# Mutating a minibinder against a Helicobacter YhcH/YjgK/YiaL family protein

The binder, a helical protein of 77 residues, covers a patch of strands and neighboring loops on a YhcH/YjgK/YiaL family protein from Helicobacter. All structures and binding effects described here are computed, and none is measured.

Target sequence: MAILGKLNTLEHLFRKTRELETLYSYLTNMLTSEHAWHQALRNQKEGSSKRPLEHGMHAMEIVYRPTQDGVLETHRAYVDFLLVVEGSELVLWNDITDLKVQDSYDASIDRQTYYAHSNPCAIPMHAGMLGIFMDYDAHTTRPMDSKLVRKVVAKVPKELIKLKL

Starting binder: GEREQAQRQARRFLRAMNRVPGFREQLLEELGEDDARIFRRLLEKARRGEDATFSPEELAAAKRAQRQAYENGYTRH

The two are predicted to dock like this:
């Protein structure tokens, strides 16, 4: 079950464990214009920077130009928490049960890929929006009206996923 | 089979990196000199041909580059 919404509205999902509360604080800081981490992302050149987080979590702090060639993917060891900080991009989503596997799971990069579906779900993601993608949520990105997107993908070990619904 | 899948994986990875110059340049800076040299040749090979064929050594180098890209936060998400 993919979860989509604004970070602030989804705060309740993070309340069950200290690990997730710490993650929420990090994500909130990335949206806080005065915070040093937000400013670092705004000043970052195109590319990515890895930030270690507590409890085996880490985040990719990304500045990039979305392309048309993204491939639907899932991960098994980590759950993706995708937060758009600046700009907008389109997220494509399908349940893996509707997809044909392209490249079988590769543990060295924690990734499996899928051939495109003829009718993918397409969700505009704007600054302040969060997406959480489980190991059955195939996802990728496409361009929207922003040429440059600044975002965070927090990688959360699967065993830490205890979301309060 | 497995060998053909490795060729397709390498081709897709290299083509994707050719389309994202910021990540590509970051990756080249982070590889060692020998791997960066090999990776540049592989990027050009993939740019020129849809059915580029890679030797076992080239496939191993592409896989090392892919692992480095993952560790540096490049993902196709």
């Amino acid at each position: 079950m993919a979860i989509l919404g604004k970070l602030n509205t989804l705060e309740h999902l993070f309340r069950k464990t200290r690990e997730l509360e710490t993650l929420y604080s990090y994500l909130t800081n990335m949206l806080t214009s005065e915070h040093a981490w937000h400013q670092a992302l705004r000043n970052q050149k195109e590319g990515s920077s890895k930030r270690p987080l507590e409890h085996g979590m880490h985040a990719m702090e990304i500045v990039y130009r979305p392309t048309q060639d993204g491939v639907l993917e899932t991960h098994r060891a980590y759950v993706d928490f995708l937060l758009v900080v600046e700009g907008s991009e389109l997220v494509l989503w399908n349940d893996i049960t509707d997809l044909k596997v392209q490249d079988s799971y590769d543990a060295s990069i924690d990734r499996q890929t899928y051939y495109a579906h003829s009718n993918p779900c397409a969700i505009p993601m704007h600054a302040g929006m969060l997406g959480i993608f489980m190991d059955y949520d195939a996802h990728t990105t496409r361009p929207m009206d922003s040429k440059l997107v600044r975002k965070v993908v927090a990688k959360v070990p699967k065993e830490l996923i205890k979301l309060k619904l | 089979g497995e060998r053909e899948q490795a060729q397709r994986q390498a081709r897709r990875f290299l083509r994707a990196m050719n389309r994202v110059p910021g990540f590509r340049e970051q990756l080249l800076e982070e590889l060692g000199e020998d791997d960066a040299r090999i990776f540049r040749r592989l990027l050009e090979k993939a740019r020129r041909g849809e059915d580029a064929t890679f030797s076992p050594e080239e496939l191993a180098a592409a896989k090392r580059a892919q692992r480095q890209a993952y560790e540096n936060g490049y993902t196709r998400h």

On the target, the strands present Gly47, Ser48, Ile62 and Tyr64, while a loop region offers Gln102, Ser108, Ile109 and the acidic Asp103 and Asp106. Each variant is built on and compared with the incumbent, the best design so far. Mutations are always in the binder.

## Variant 1

With aspartate in place of Gly49 and arginine in place of Lys63, predicted affinity is essentially unchanged. Loop position 49 has no stable contact either way. On helix 4, arginine preserves lysine's salt bridge to target Asp106 and adds a hydrogen bond to Ser108, so either positive side chain seems suitable. The starting design remains the incumbent.

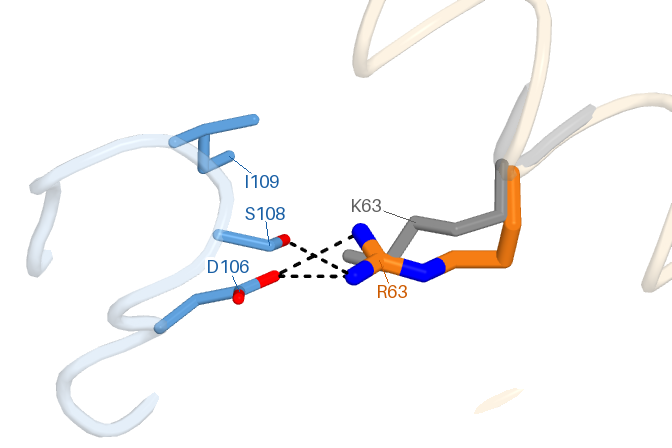
Arginine in place of Lys63 near target Asp106, Ser108 and Ile109, with the old side chain gray, the new one orange and target residues blue. In every panel, a dashed line is a polar contact in that particular model; only those that persist from model to model count as bonds in the text.

## Variant 2

Aspartate in place of Gln26 and glutamine in place of Gly73 sharply decrease predicted affinity. Gln26, on helix 2, hydrogen-bonds to the backbone of target Ser48, which loop residue Gly73 only grazes. Aspartate is shorter and cannot normally donate that bond, but the variant has no reliable pose to confirm a cause.

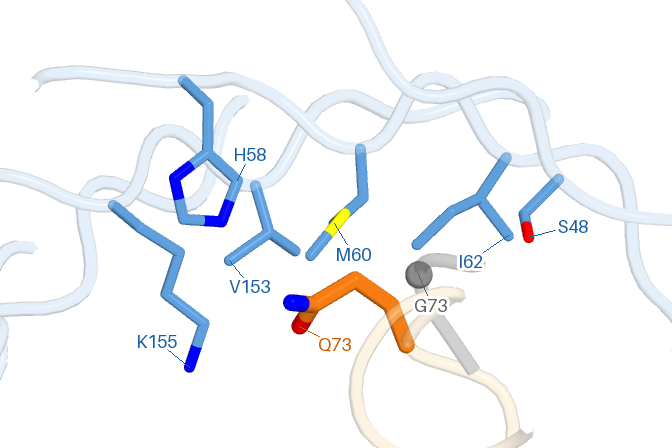
Glutamine in place of Gly73, overlaid on the incumbent's pose, near target Ser48, Met60 and Ile62.

## Variant 3

Tryptophan in place of Tyr70 and histidine in place of Arg76 leave predicted affinity about level. On helix 4, tryptophan still rests against target Ile109, bonds to its backbone, and reaches Arg111 and Lys155. In the terminal loop, histidine trades the salt bridge to target Asp69 for packing on His75, Val153 and Lys155 and a backbone bond to Lys151. The wider contact brings no net gain, and neither mutation is kept.

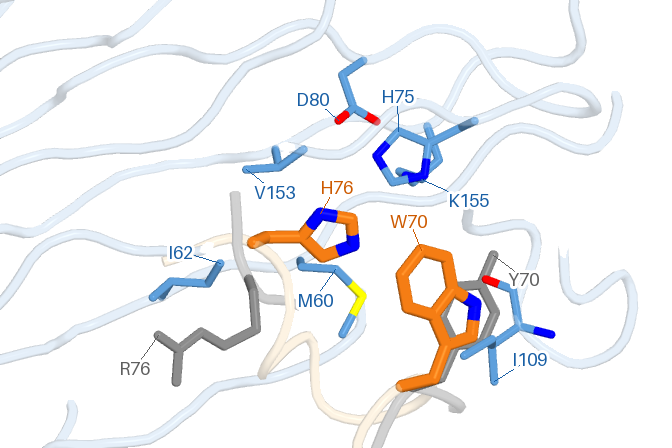
Tryptophan in place of Tyr70 and histidine in place of Arg76, near target His75, Ile109, Val153 and Lys155.

## Variant 4

Tyrosine in place of Gln5, with arginine in place of Tyr70, is computed to be strongly unfavorable. No dependable pose emerges. Gln5, on helix 1, lies only at the fringe of the interface, whereas Tyr70 covers target Ile109. Putting a positive charge beside that hydrophobic residue and target Arg111 is a plausible cause.

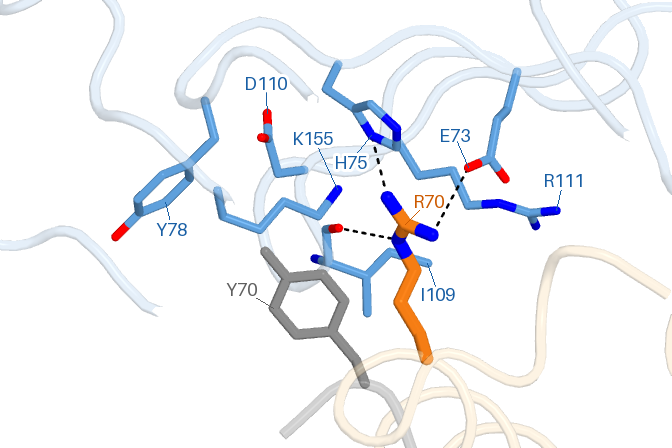
Arginine in place of Tyr70, near target Ile109, Arg111 and Lys155.

## Variant 5

With isoleucine in place of Arg12 and histidine in place of Arg67, predicted affinity decreases. Arg12, on helix 1, hydrogen-bonds to target Gln102 and pairs with Asp103; Arg67, on helix 4, hydrogen-bonds to Ser108. The shorter replacements only skim the surface. Binder Arg76 gains contact with target Lys155, but the lost polar bonds probably matter more.

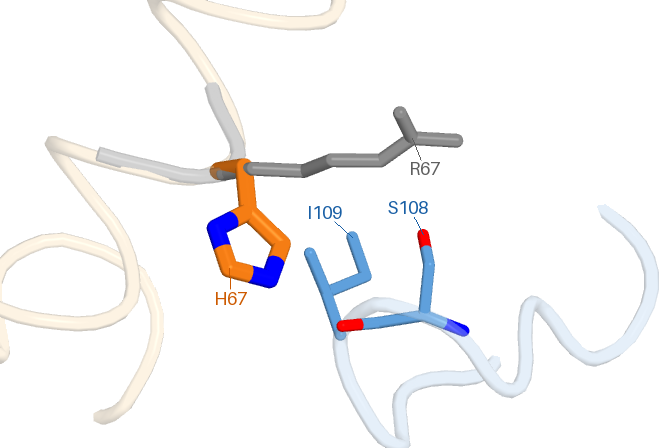
Histidine in place of Arg67, beside target Ser108 and Ile109.

## Variant 6

Arginine in place of Gln26 and arginine in place of Gln66 bring a large decrease in predicted affinity. The original glutamines bond to the backbone of target Ser48 and, from helix 4, lean on Ile109. The variant cannot be placed with confidence. Both variants that replace Gln26 fare badly, which suggests it matters, although neither isolates it.

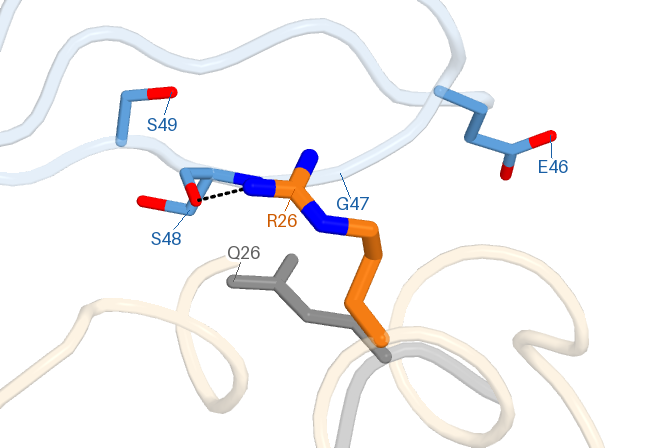
Arginine in place of Gln26, near target Glu46, Gly47 and Ser48.

## Variant 7

Phenylalanine in place of Tyr70 and glutamine in place of Arg76 are computed to be roughly neutral. Phenylalanine keeps the contact with target Ile109, suggesting that the ring matters more than the hydroxyl. Glutamine exchanges the salt bridge to target Asp69 for packing on Ile62 and Val153 and a backbone bond to Lys151, while binder Thr75 meets target Arg111. The incumbent stands.

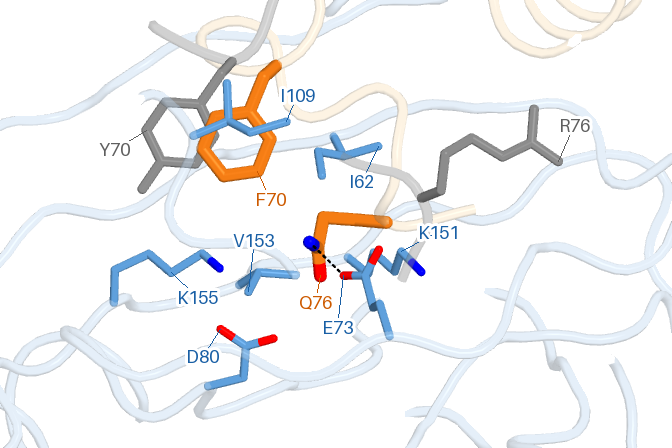
Phenylalanine in place of Tyr70 and glutamine in place of Arg76, near target Ile62, Ile109, Lys151 and Val153.

## Variant 8

With asparagine in place of Arg19 and histidine in place of Gly73, predicted affinity hardly moves. On helix 1, asparagine gives up a salt bridge to target Asp69 and hydrogen-bonds to Gln68. Histidine lies against target Lys50, His58 and Met60, bonding to His58 and, through its backbone, Ser48. Position 73 apparently has room for a side chain, so bulk alone is unlikely to explain variant 2. Neither mutation is carried forward.

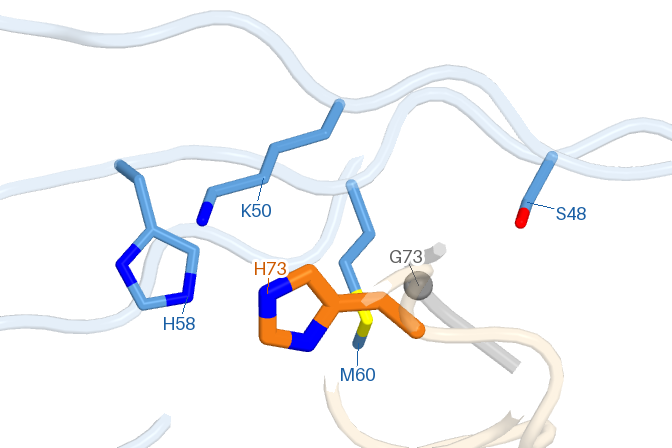
Histidine in place of Gly73, near target Ser48, Lys50, His58 and Met60.

## Variant 9

Leucine in place of Gln9 plus tryptophan in place of Tyr70 is computed to be unfavorable. Tryptophan again spreads around target Ile109 and bonds to its backbone. Leucine, on helix 1, touches target Asp103 as glutamine does, so the contacts offer no clear explanation. Since variant 3 tolerates tryptophan, a nonpolar leucine beside a carboxylate is the likelier problem.

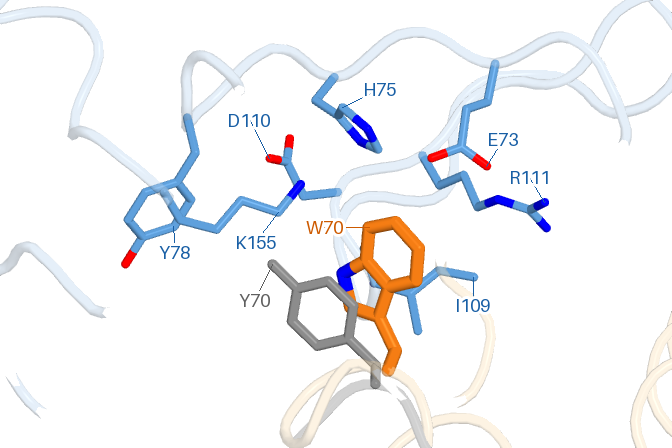
Tryptophan in place of Tyr70, near target His75, Ile109, Asp110 and Arg111.

## Variant 10

With arginine in place of Phe23 and leucine in place of Tyr70, predicted affinity decreases. Phe23, on helix 2, sits on target Gly47, Ser48, Ile62 and Tyr64, a largely nonpolar patch that should suit a ring better than a charge. The ring over target Ile109 goes too, and the pose becomes uncertain, so either loss could be responsible.

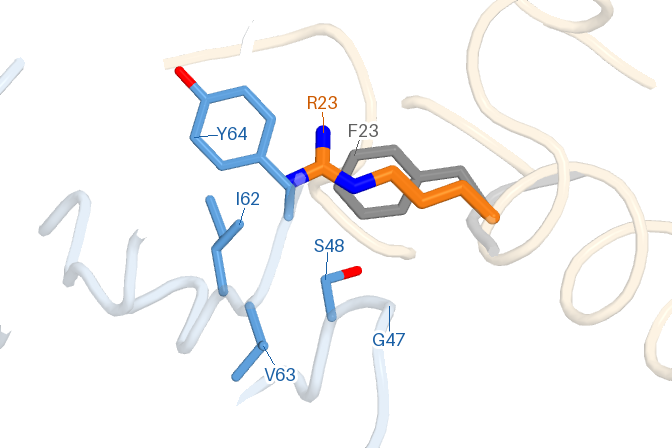
Arginine in place of Phe23, overlaid on the incumbent's pose, near target Gly47, Ser48, Ile62 and Tyr64.

## Variant 11

Leucine in place of Tyr74 and proline in place of Arg76 greatly increase predicted affinity. In the terminal loop, leucine settles onto target Gly47 and Ser48, where tyrosine only brushes Ser48. Proline drops the salt bridge to target Asp69 and makes no persistent contact in this model, but may stiffen the loop.

Elsewhere, binder Val20 and Gly22 engage target Glu46, binder Arg67 reaches target Ile109, and binder Phe23 leaves target Ser48. The interface seems to resettle, and neither mutation can be credited alone. This variant becomes the incumbent.

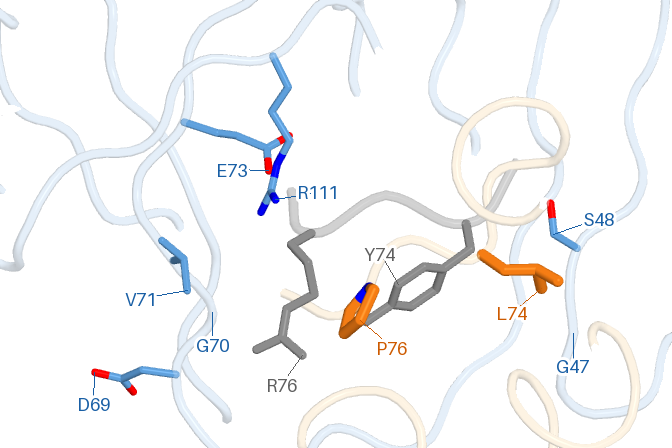
Leucine in place of Tyr74 and proline in place of Arg76, near target Gly47, Ser48 and Asp69.

## Variant 12

Isoleucine in place of Val20, together with serine in place of His77, is computed to be favorable. At the C-terminus, serine hydrogen-bonds to target Glu73, where histidine makes only glancing contacts. Loop residue 20 shifts from packing against target Glu46 to grazing Tyr64, and binder Gly22 loses its bond to Glu46. The hydroxyl pairing with a carboxylate may explain the gain, though it is not tested alone. Both mutations join the incumbent.

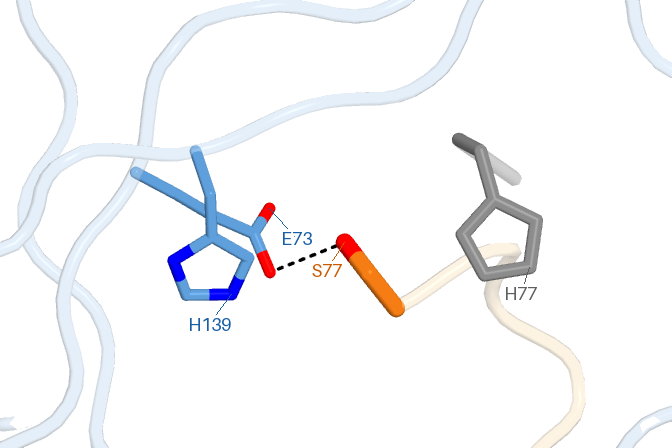
Serine in place of His77, with the previous binder overlaid on the new pose, near target Glu73 and His139.

## Variant 13

Leucine in place of Ile20 and alanine in place of Asn72 make no appreciable difference to predicted affinity. Residue 20 stays marginal, and residue 72, on helix 4, loses its backbone bond to target Ser48. Binder Phe23 trades target Ile62 for Ser48, and binder Tyr70 trades target Arg111 for Ser108 and Asp110. These shifts may offset one another, and the incumbent is retained.

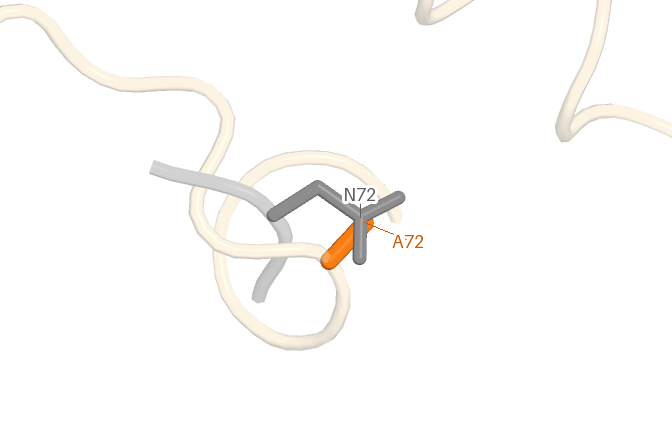
Alanine in place of Asn72, with no target residue close enough to draw.

## Variant 14

With tyrosine in place of Gln5 and isoleucine in place of Leu74, predicted affinity decreases. Tyrosine gains packing on target Asp103 and a bond to the backbone of Ser104. Isoleucine, however, loosens the contact with target Ser48, and binder Asn72 loses its bond there. Branching close to the backbone may fit this loop poorly, although Tyr5 also appears in unfavorable variant 4 and could contribute.

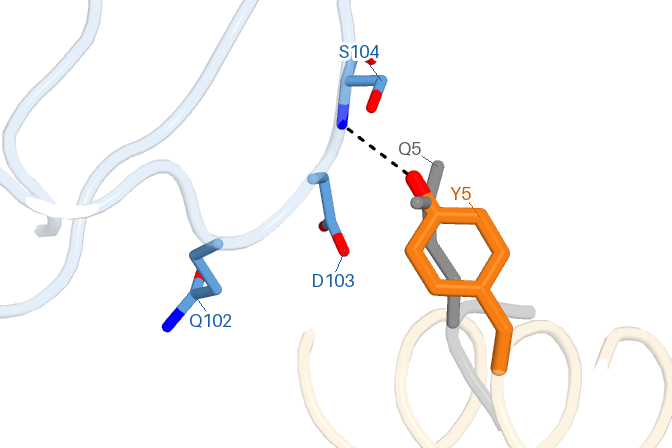
Tyrosine in place of Gln5, near target Gln102, Asp103 and Ser104.

## Variant 15

Proline in place of Arg12 and glutamate in place of Pro76 are computed to be unfavorable. Proline forfeits the bonds to target Gln102 and Asp103 and may distort helix 1. In the incumbent, Pro76 now rests on target Tyr64 and makes a backbone bond to Lys151; glutamate keeps that bond but exchanges the packing for a hydrogen bond to Thr141. Salt bridges from binder Lys63 to target Asp106 and binder Glu71 to target Lys50 also vanish, so the cost may be spread widely.

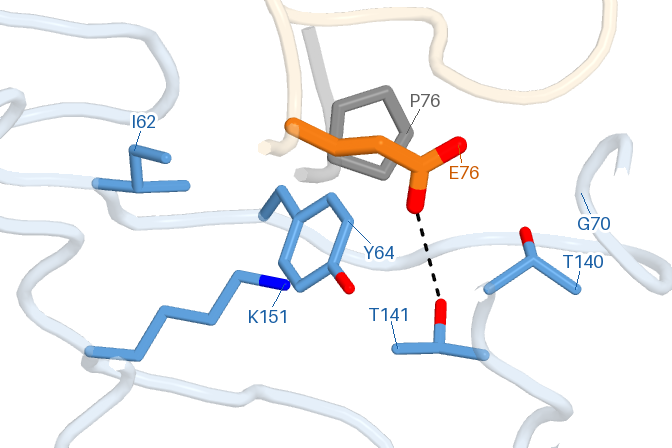
Glutamate in place of Pro76, near target Tyr64, Thr141 and Lys151.

## What this target wants from a binder

Variant 12 is the best design, carrying Ile20, Leu74, Pro76 and Ser77. Its modelled interface is confident, and its predicted affinity is far above that of the start.

Final binder: GEREQAQRQARRFLRAMNRIPGFREQLLEELGEDDARIFRRLLEKARRGEDATFSPEELAAAKRAQRQAYENGLTPS

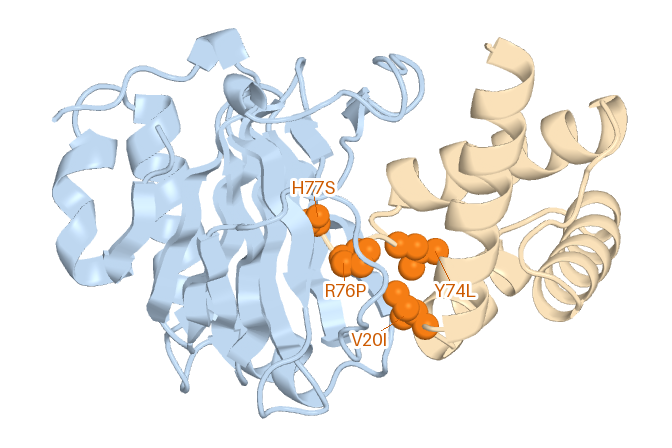
The final complex, with the target pale blue, the binder pale orange and side chains that differ from the start as orange spheres.

Because mutations come in pairs, single-position preferences are inferences. The predictions favor aromatic rings at binder position 23, over target Gly47, Ile62 and Tyr64, and at position 70, over target Ile109. Around these, they favor glutamines at 9, 26 and 66, and long positive side chains along the acidic loop: Arg12 at target Gln102 and Asp103, lysine or arginine at 63 for target Asp106, and Arg67 at target Ser108.

The computed gains come from designs with a remodelled terminal loop, ending with Leu74 against target Ser48, Pro76 on target Tyr64 and Ser77 bonded to target Glu73. Salt bridges to target Asp69 appear dispensable, and added contacts alone do not ensure a gain. The predictions argue against replacing either aromatic ring with arginine, putting a charge at 26, removing Arg12, or using isoleucine at 74.